# Substitutions in an antibody against the chaperone CbpA

The binder covers a largely helical surface of the bacterial DnaJ-class chaperone CbpA, rich in lysine and arginine and bordered by aromatic side chains and a loop.

Target sequence: MELKDYYAIMGVKPTDDLKTIKTAYRRLARKYHPDVSKEPDAEARFKEVAEAWEVLSDEQRRADKC

Starting antibody Fv: VH: EVQLEESGPELVRPGTSVKISCKASGYTFTDYGMGWVKQRPGHGFEWIGDINTDEGYITNNEKFRGKAILTADTSSSTAYMQLSSLTSEDSAVYFCARTDDEVDGYDYWGQGTSVTVSS VL: DIVLTQAAFSNPVTLGASASISCRSSKSTNDPLDPQFIYWYLQKPGQSPQLLIYQDTDRFSGAPDRFSGSGSGTDFTLRISRVEAEDVGVYYCAQFGILSITFGGGTKLEIK

Numbering runs sequentially along each chain rather than by an antibody scheme. All structures and outcomes are computed, and none has been checked by experiment. Each mutant is compared with the parent sequence, the best design up to that point.

## Heavy-chain Asp104Glu with light-chain Leu33Pro and Leu99His

Quick sanity check on this mutant: gain, loss, or wash?

Prediction: A wash. In heavy-chain CDR3, Glu104 keeps the salt bridge to target Arg26 but swaps Arg30 for Arg27. Light-chain Pro33 gains a backbone hydrogen bond to target Tyr25, while His99 trades packing on target His33 and Val36 for a hydrogen bond to Asp35. The exchanges seem to cancel.

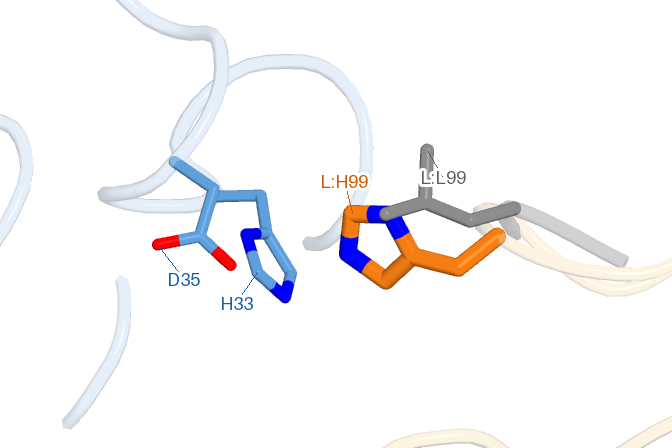
Light-chain Leu99His near target His33 and Asp35, with the old binder laid onto the new pose, the old side chain gray, the new orange and target residues blue. In every panel, a dashed line is a polar contact in that particular model; the text counts only contacts that most of the models share.

## Light-chain Gln55Pro and Asp58Asn

Claim: this mutant binds better than the parent sequence. Agree or disagree?

Prediction: Disagree; it binds far worse. These CDR2 residues normally hold target Lys19, Gln55 through packing and a backbone hydrogen bond, Asp58 through a salt bridge. No reliable pose emerges, perhaps because asparagine lacks the charge and proline constrains the backbone.

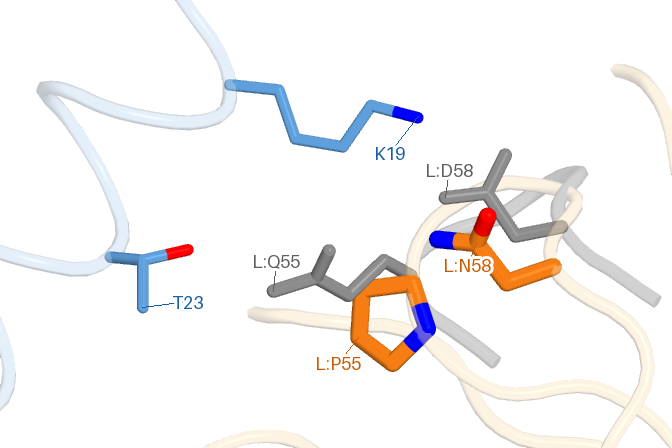
Light-chain Gln55Pro and Asp58Asn with target Lys19 and Thr23.

## Light-chain Pro32Ile, Pro35Phe and Ile98Val

Is this mutant worse at binding than the parent sequence?

Prediction: Yes, far worse. In the parent, Pro32 in CDR1 hydrogen-bonds to target Trp53 through backbone, Pro35 rests against Lys22, Tyr25 and Trp53, and Ile98 in CDR3 covers Tyr25, Arg26, Ala29 and Arg30. The mutant cannot be placed confidently, so its contacts offer no explanation.

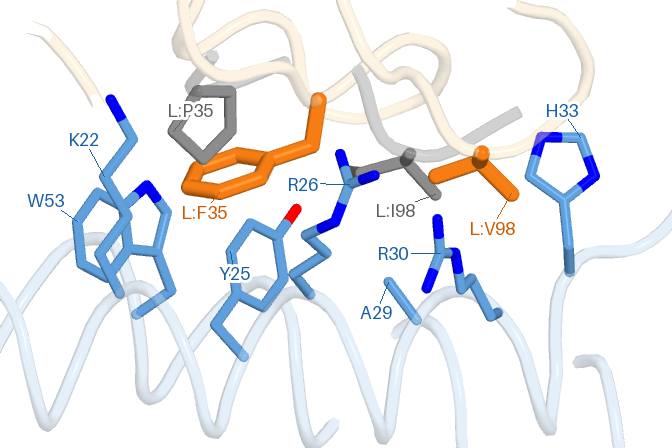
Light-chain Ile98Val and Pro35Phe with target Tyr25, Arg26, Arg30 and Trp53.

## Heavy-chain Asp101Trp with light-chain Phe37Gln

Does binding get worse or better with this mutant?

Prediction: Worse, most likely. Trp101 replaces a salt bridge to target Arg27 with a backbone hydrogen bond. Phe37 lies against target Lys19, Lys22 and Arg26; glutamine hydrogen-bonds to Thr23 and Arg26 but packs only on Arg26. The new bonds apparently fail to repay the lost charge and packing.

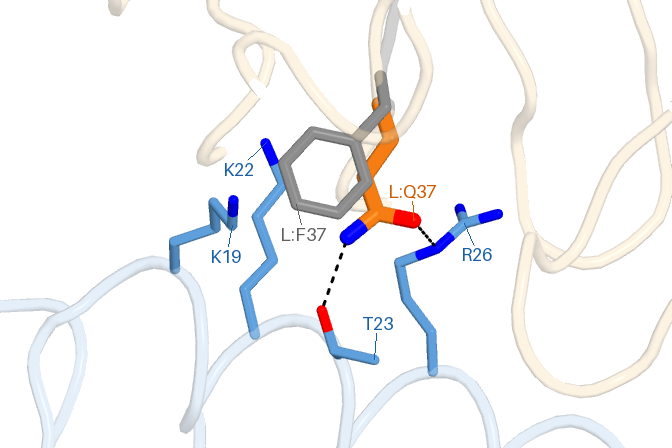
Light-chain Phe37Gln with target Lys19, Lys22, Thr23 and Arg26.

## Light-chain Phe96Lys and Ile98Tyr

Comment on whether this pair favours or disfavours binding.

Prediction: It strongly disfavours binding. Lys96 keeps the backbone hydrogen bond to target Arg26 but puts a positive charge beside it. Tyr98 packs on target Ala29 and His33, giving up isoleucine's contacts with Tyr25, Arg26 and Arg30. Repulsion and poorer fit may both contribute.

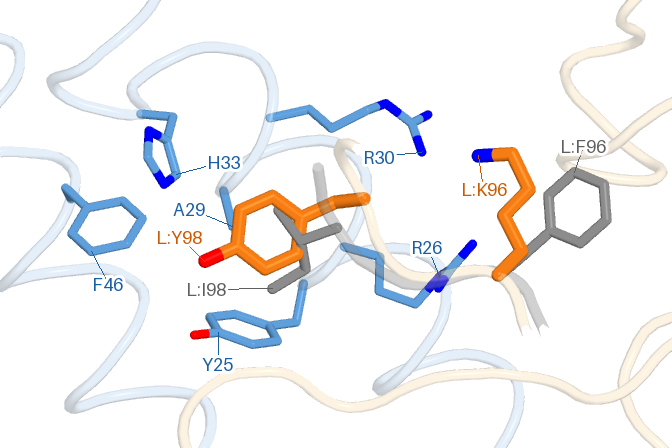
Light-chain Ile98Tyr and Phe96Lys with target Arg26, Ala29, Arg30 and His33.

## Heavy-chain Asp101Glu with light-chain Phe37Trp and Leu99Gly

Is this mutant a stronger binder than the parent sequence?

Prediction: No, much weaker. The substitutions lengthen the acid paired with target Arg27, enlarge the ring against Lys19, Lys22 and Arg26, and remove the side chain covering His33 and Val36. Without a dependable pose, their effects cannot be separated.

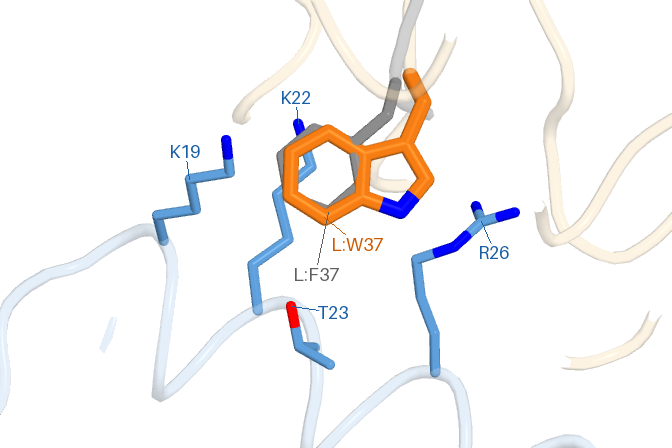
Light-chain Phe37Trp with target Lys19, Lys22 and Arg26.

## Heavy-chain Tyr57Thr and Ile58Thr with light-chain Gln36Ser

Quick check on these three: gain, loss, or wash?

Prediction: A gain, and this mutant becomes the parent sequence. Neither heavy-chain CDR2 threonine contacts the target steadily, and Ser36 keeps glutamine's backbone hydrogen bond to target Lys22. Nearby, light-chain Thr29 and Asn30 add hydrogen bonds to Lys22, and Asn30 replaces Pro32 in bonding to Trp53, although heavy-chain Asp101 loses its salt bridge. The benefit may be indirect, through a better-seated light-chain CDR1.

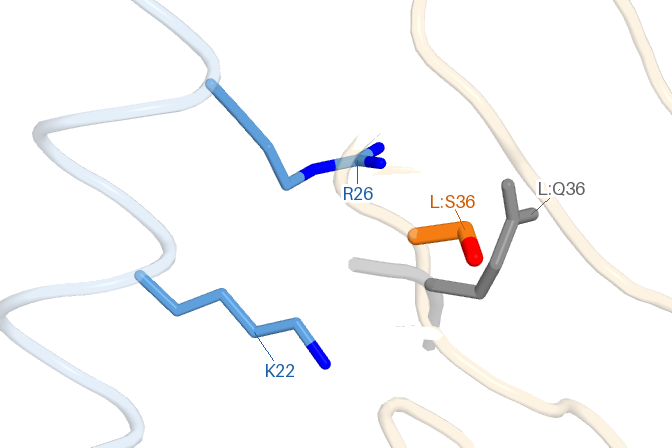
Light-chain Gln36Ser with target Lys22 and Arg26.

## Light-chain Pro32Ile and Pro35Phe

Claim: this pair improves on the parent sequence. Agree or disagree?

Prediction: Disagree; it binds far worse. Ile32 adds packing on target Trp53 and Glu54, and Phe35 on Lys22 and Trp53. Yet light-chain Thr29 and Asn30 each lose a hydrogen bond, suggesting that the extra bulk disturbs the loop.

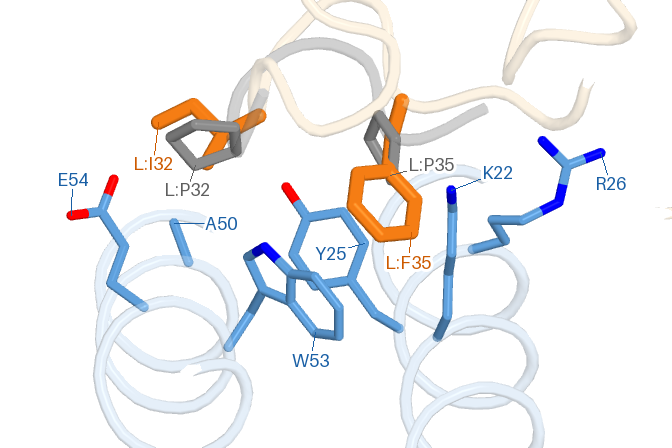
Light-chain Pro35Phe and Pro32Ile with target Lys22, Tyr25, Trp53 and Glu54.

## Light-chain Pro35Asp, Ser36Thr and Phe37Leu

Does this mutant bind worse than the parent sequence?

Prediction: Yes, far worse. Thr36 keeps its backbone bond, but Asp35 stops packing on target Arg26 and forms no salt bridge, while Leu37 loses target Lys19. The pose shifts, and light-chain Thr29 and Asn30 release target Lys22. An acid alone evidently does not ensure a fit to this basic surface.

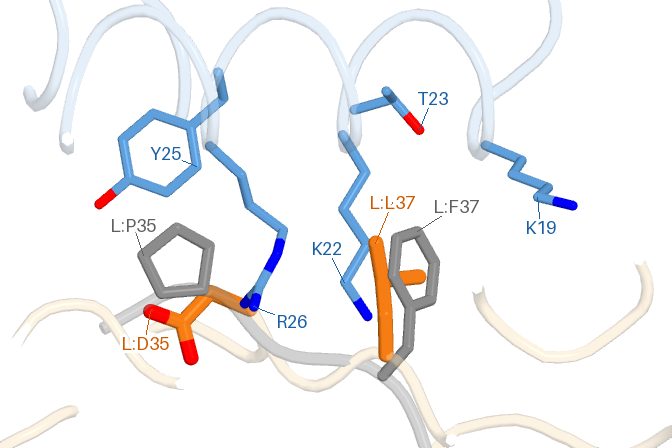
Light-chain Pro35Asp and Phe37Leu with target Lys19, Lys22, Tyr25 and Arg26.

## Light-chain Asn30Asp and Phe37Val

Can you tell whether binding gets worse or better here?

Prediction: Worse, most likely. Asp30 turns a hydrogen bond with target Lys22 into a salt bridge but loses Trp53. The smaller Val37 reaches only target Arg26, leaving Lys19 and Lys22. Lost packing plausibly outweighs the new charge pair.

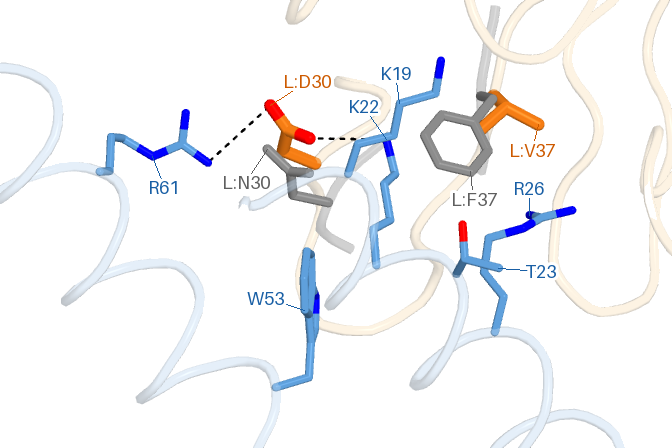
Light-chain Asn30Asp and Phe37Val with target Lys19, Lys22, Arg26 and Trp53.

## Heavy-chain Met34Ile and Thr99Ser with light-chain Ser36His

Do these substitutions favour or disfavour binding?

Prediction: They do neither. The heavy-chain positions make no steady target contact before or after. His36 retains the backbone hydrogen bond to target Lys22, which needs no particular side chain.

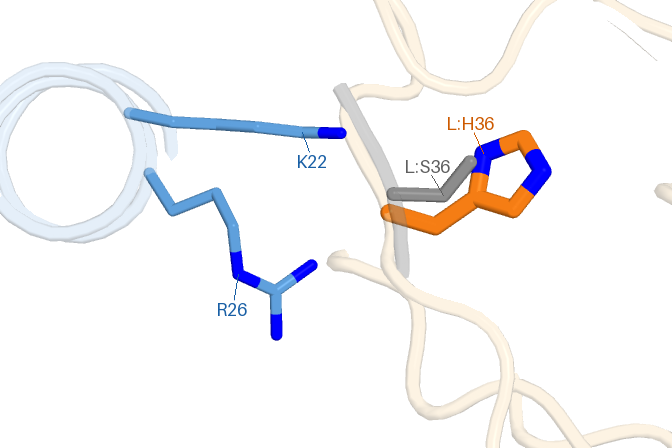
Light-chain Ser36His with target Lys22 and Arg26.

## Light-chain Leu33Glu and Ser36Gln

Does this mutant bind more strongly than the parent sequence?

Prediction: No, more weakly. In this parent, Leu33 packs on target Phe46 and makes a backbone hydrogen bond to target His33; glutamate merely grazes Tyr25. Gln36 keeps the bond to Lys22. A charge may be unwelcome among these aromatics, but restoring glutamine could also matter.

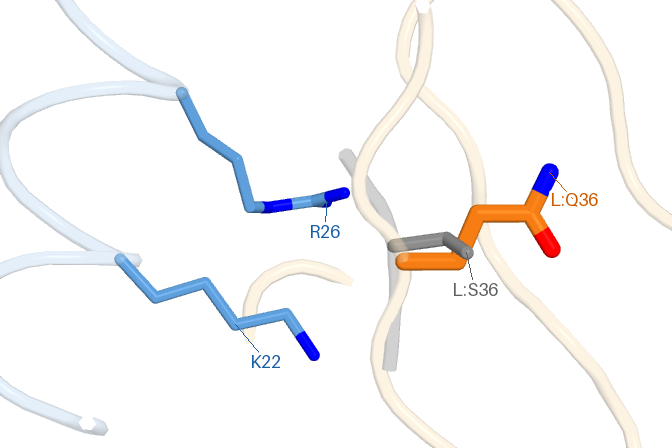
Light-chain Ser36Gln with target Lys22 and Arg26.

## Light-chain Leu33Ile, Gln55Glu and Phe96Glu

Quick check on this trio: gain, loss, or wash?

Prediction: A wash. Glu96 keeps the backbone bond to target Arg26 and adds a salt bridge to Arg30. Ile33 loses target His33 and Phe46, and Glu55 keeps its backbone bond to Lys19 but not its packing. The new charge pair may offset these losses.

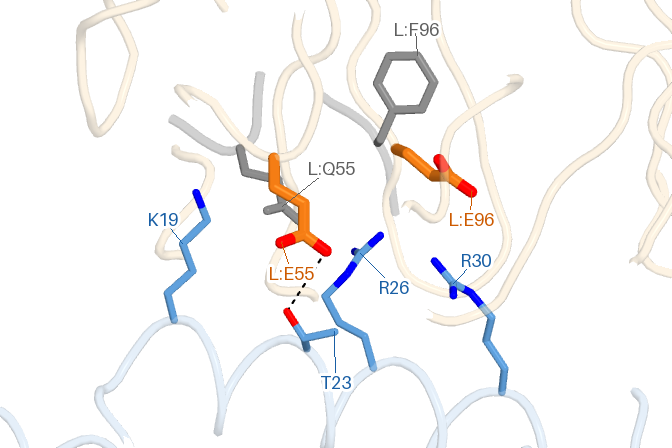
Light-chain Gln55Glu and Phe96Glu with target Lys19, Arg26 and Arg30.

## Light-chain Pro32Ile and Ile101Val

Claim: this mutant outbinds the parent sequence. Agree or disagree?

Prediction: Agree, it binds better and becomes the parent sequence. Ile32 moves its backbone hydrogen bond from target Tyr25 to Trp53, which light-chain Asn30 releases, and packs on Glu54. Position 101 stays clear of the target, while light-chain Gln55 and Gly97 gain hydrogen bonds to target Thr23 and Arg26. Neither substitution is tested alone, but the result points to Pro35Phe as the liability in the earlier pairing with Pro32Ile.

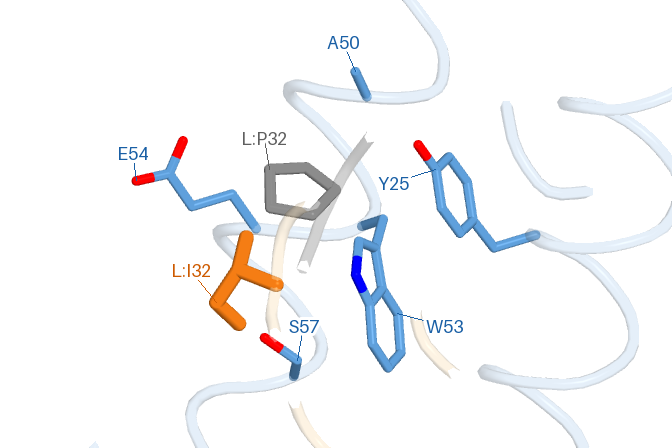
Light-chain Pro32Ile with target Tyr25, Trp53 and Glu54.

## Heavy-chain Asp101Glu with light-chain Phe37Trp and Asp58Trp

Is this mutant a poorer binder than the parent sequence?

Prediction: Yes, poorer. Trp37 preserves phenylalanine's packing partners, but Trp58 gives up the salt bridge to target Lys19, and Glu101 loses the backbone bond to target Arg27. These losses are plausible causes, along with light-chain Ile32 and Pro35 leaving target Trp53.

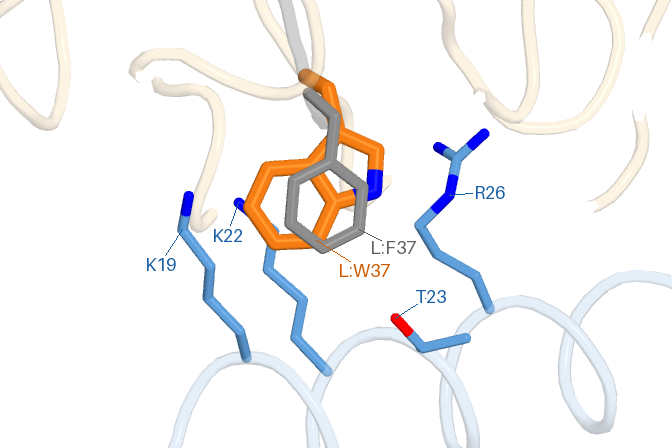
Light-chain Phe37Trp with target Lys19, Lys22 and Arg26.

## Light-chain Pro35Phe and Gln55Thr

Would you say binding gets worse or better with this pair?

Prediction: Much worse, most likely. Phe35 keeps proline's contacts and adds packing on target Arg26. Thr55 still holds target Lys19 but loses the hydrogen bond to Thr23, and light-chain Ile32 loses its bond to target Trp53. These modest changes hardly explain so large a drop; proline's control of loop shape may matter more.

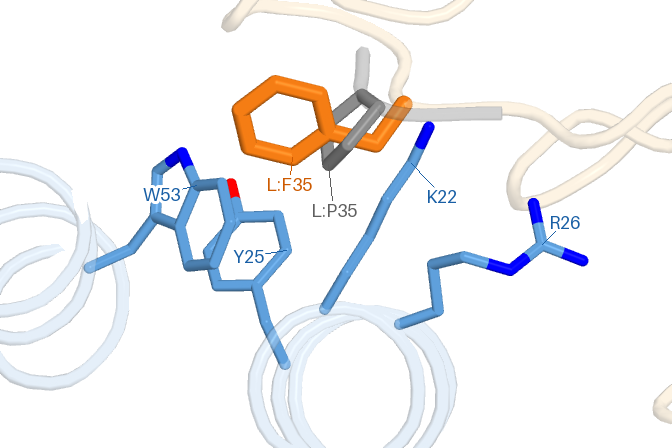
Light-chain Pro35Phe with target Lys22, Tyr25, Arg26 and Trp53.

## Light-chain Pro35Phe and Ser36Gln

Comment on whether these substitutions favour or disfavour binding.

Prediction: They strongly disfavour it. The parent's Pro35 nestles against target Lys22, Tyr25 and Trp53, with Ser36 bonded to Lys22, but the mutant finds no convincing pose. Every mutant replacing Pro35 fares far worse, though always with other substitutions alongside.

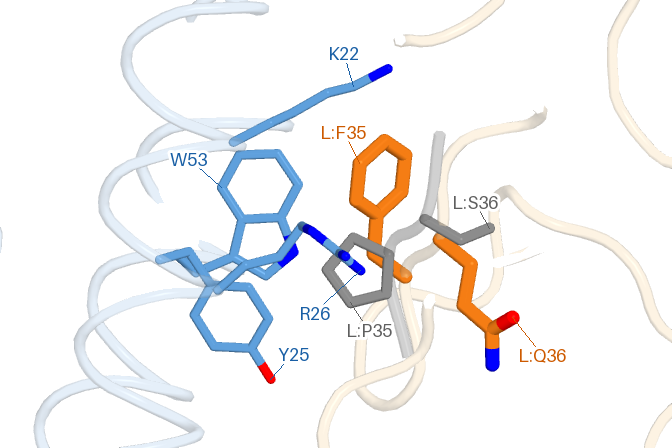
Light-chain Pro35Phe and Ser36Gln with target Lys22, Tyr25 and Trp53.

## The final design and what CbpA wants

The best design carries heavy-chain Tyr57Thr and Ile58Thr with light-chain Pro32Ile, Gln36Ser and Ile101Val. It is predicted to bind far better than the starting antibody, with moderate confidence in the interface.

Final sequence: VH: EVQLEESGPELVRPGTSVKISCKASGYTFTDYGMGWVKQRPGHGFEWIGDINTDEGTTTNNEKFRGKAILTADTSSSTAYMQLSSLTSEDSAVYFCARTDDEVDGYDYWGQGTSVTVSS VL: DIVLTQAAFSNPVTLGASASISCRSSKSTNDILDPSFIYWYLQKPGQSPQLLIYQDTDRFSGAPDRFSGSGSGTDFTLRISRVEAEDVGVYYCAQFGILSVTFGGGTKLEIK

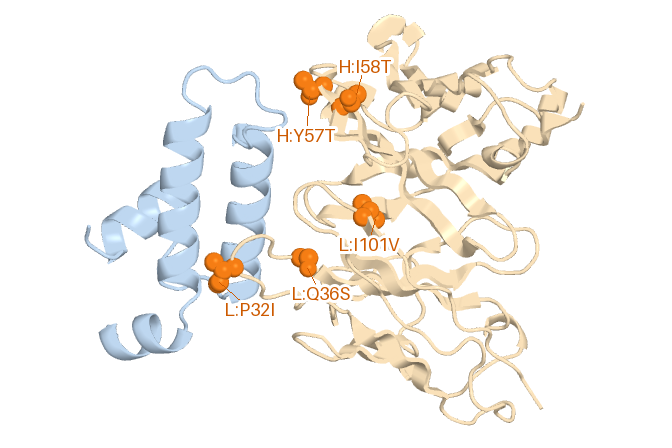
The whole final complex, with the target pale blue, the binder pale orange and side chains differing from the start as orange spheres.

The light chain carries most of the modelled interface. The predictions favour proline at its position 35, against target Lys22, Tyr25 and Trp53, and phenylalanine at 37, across Lys19, Lys22 and Arg26. They also favour isoleucine at 32, beside target Trp53 and Glu54, and at 98, over Tyr25, Ala29 and Arg30. Light-chain position 36 bonds through its backbone and accepts serine or histidine.

Around this core, the predictions favour acids facing the target's positive charges: light-chain Asp58 at Lys19, and heavy-chain Asp104 at Arg26 and Arg30. Light-chain Gln55 supplies hydrogen bonds to target Lys19 and Thr23.

Because substitutions come in groups, the warnings are inferences. The predictions argue against replacing light-chain Pro35, shrinking Phe37, resizing Ile98, removing the charge of Asp58, or placing lysine beside target Arg26.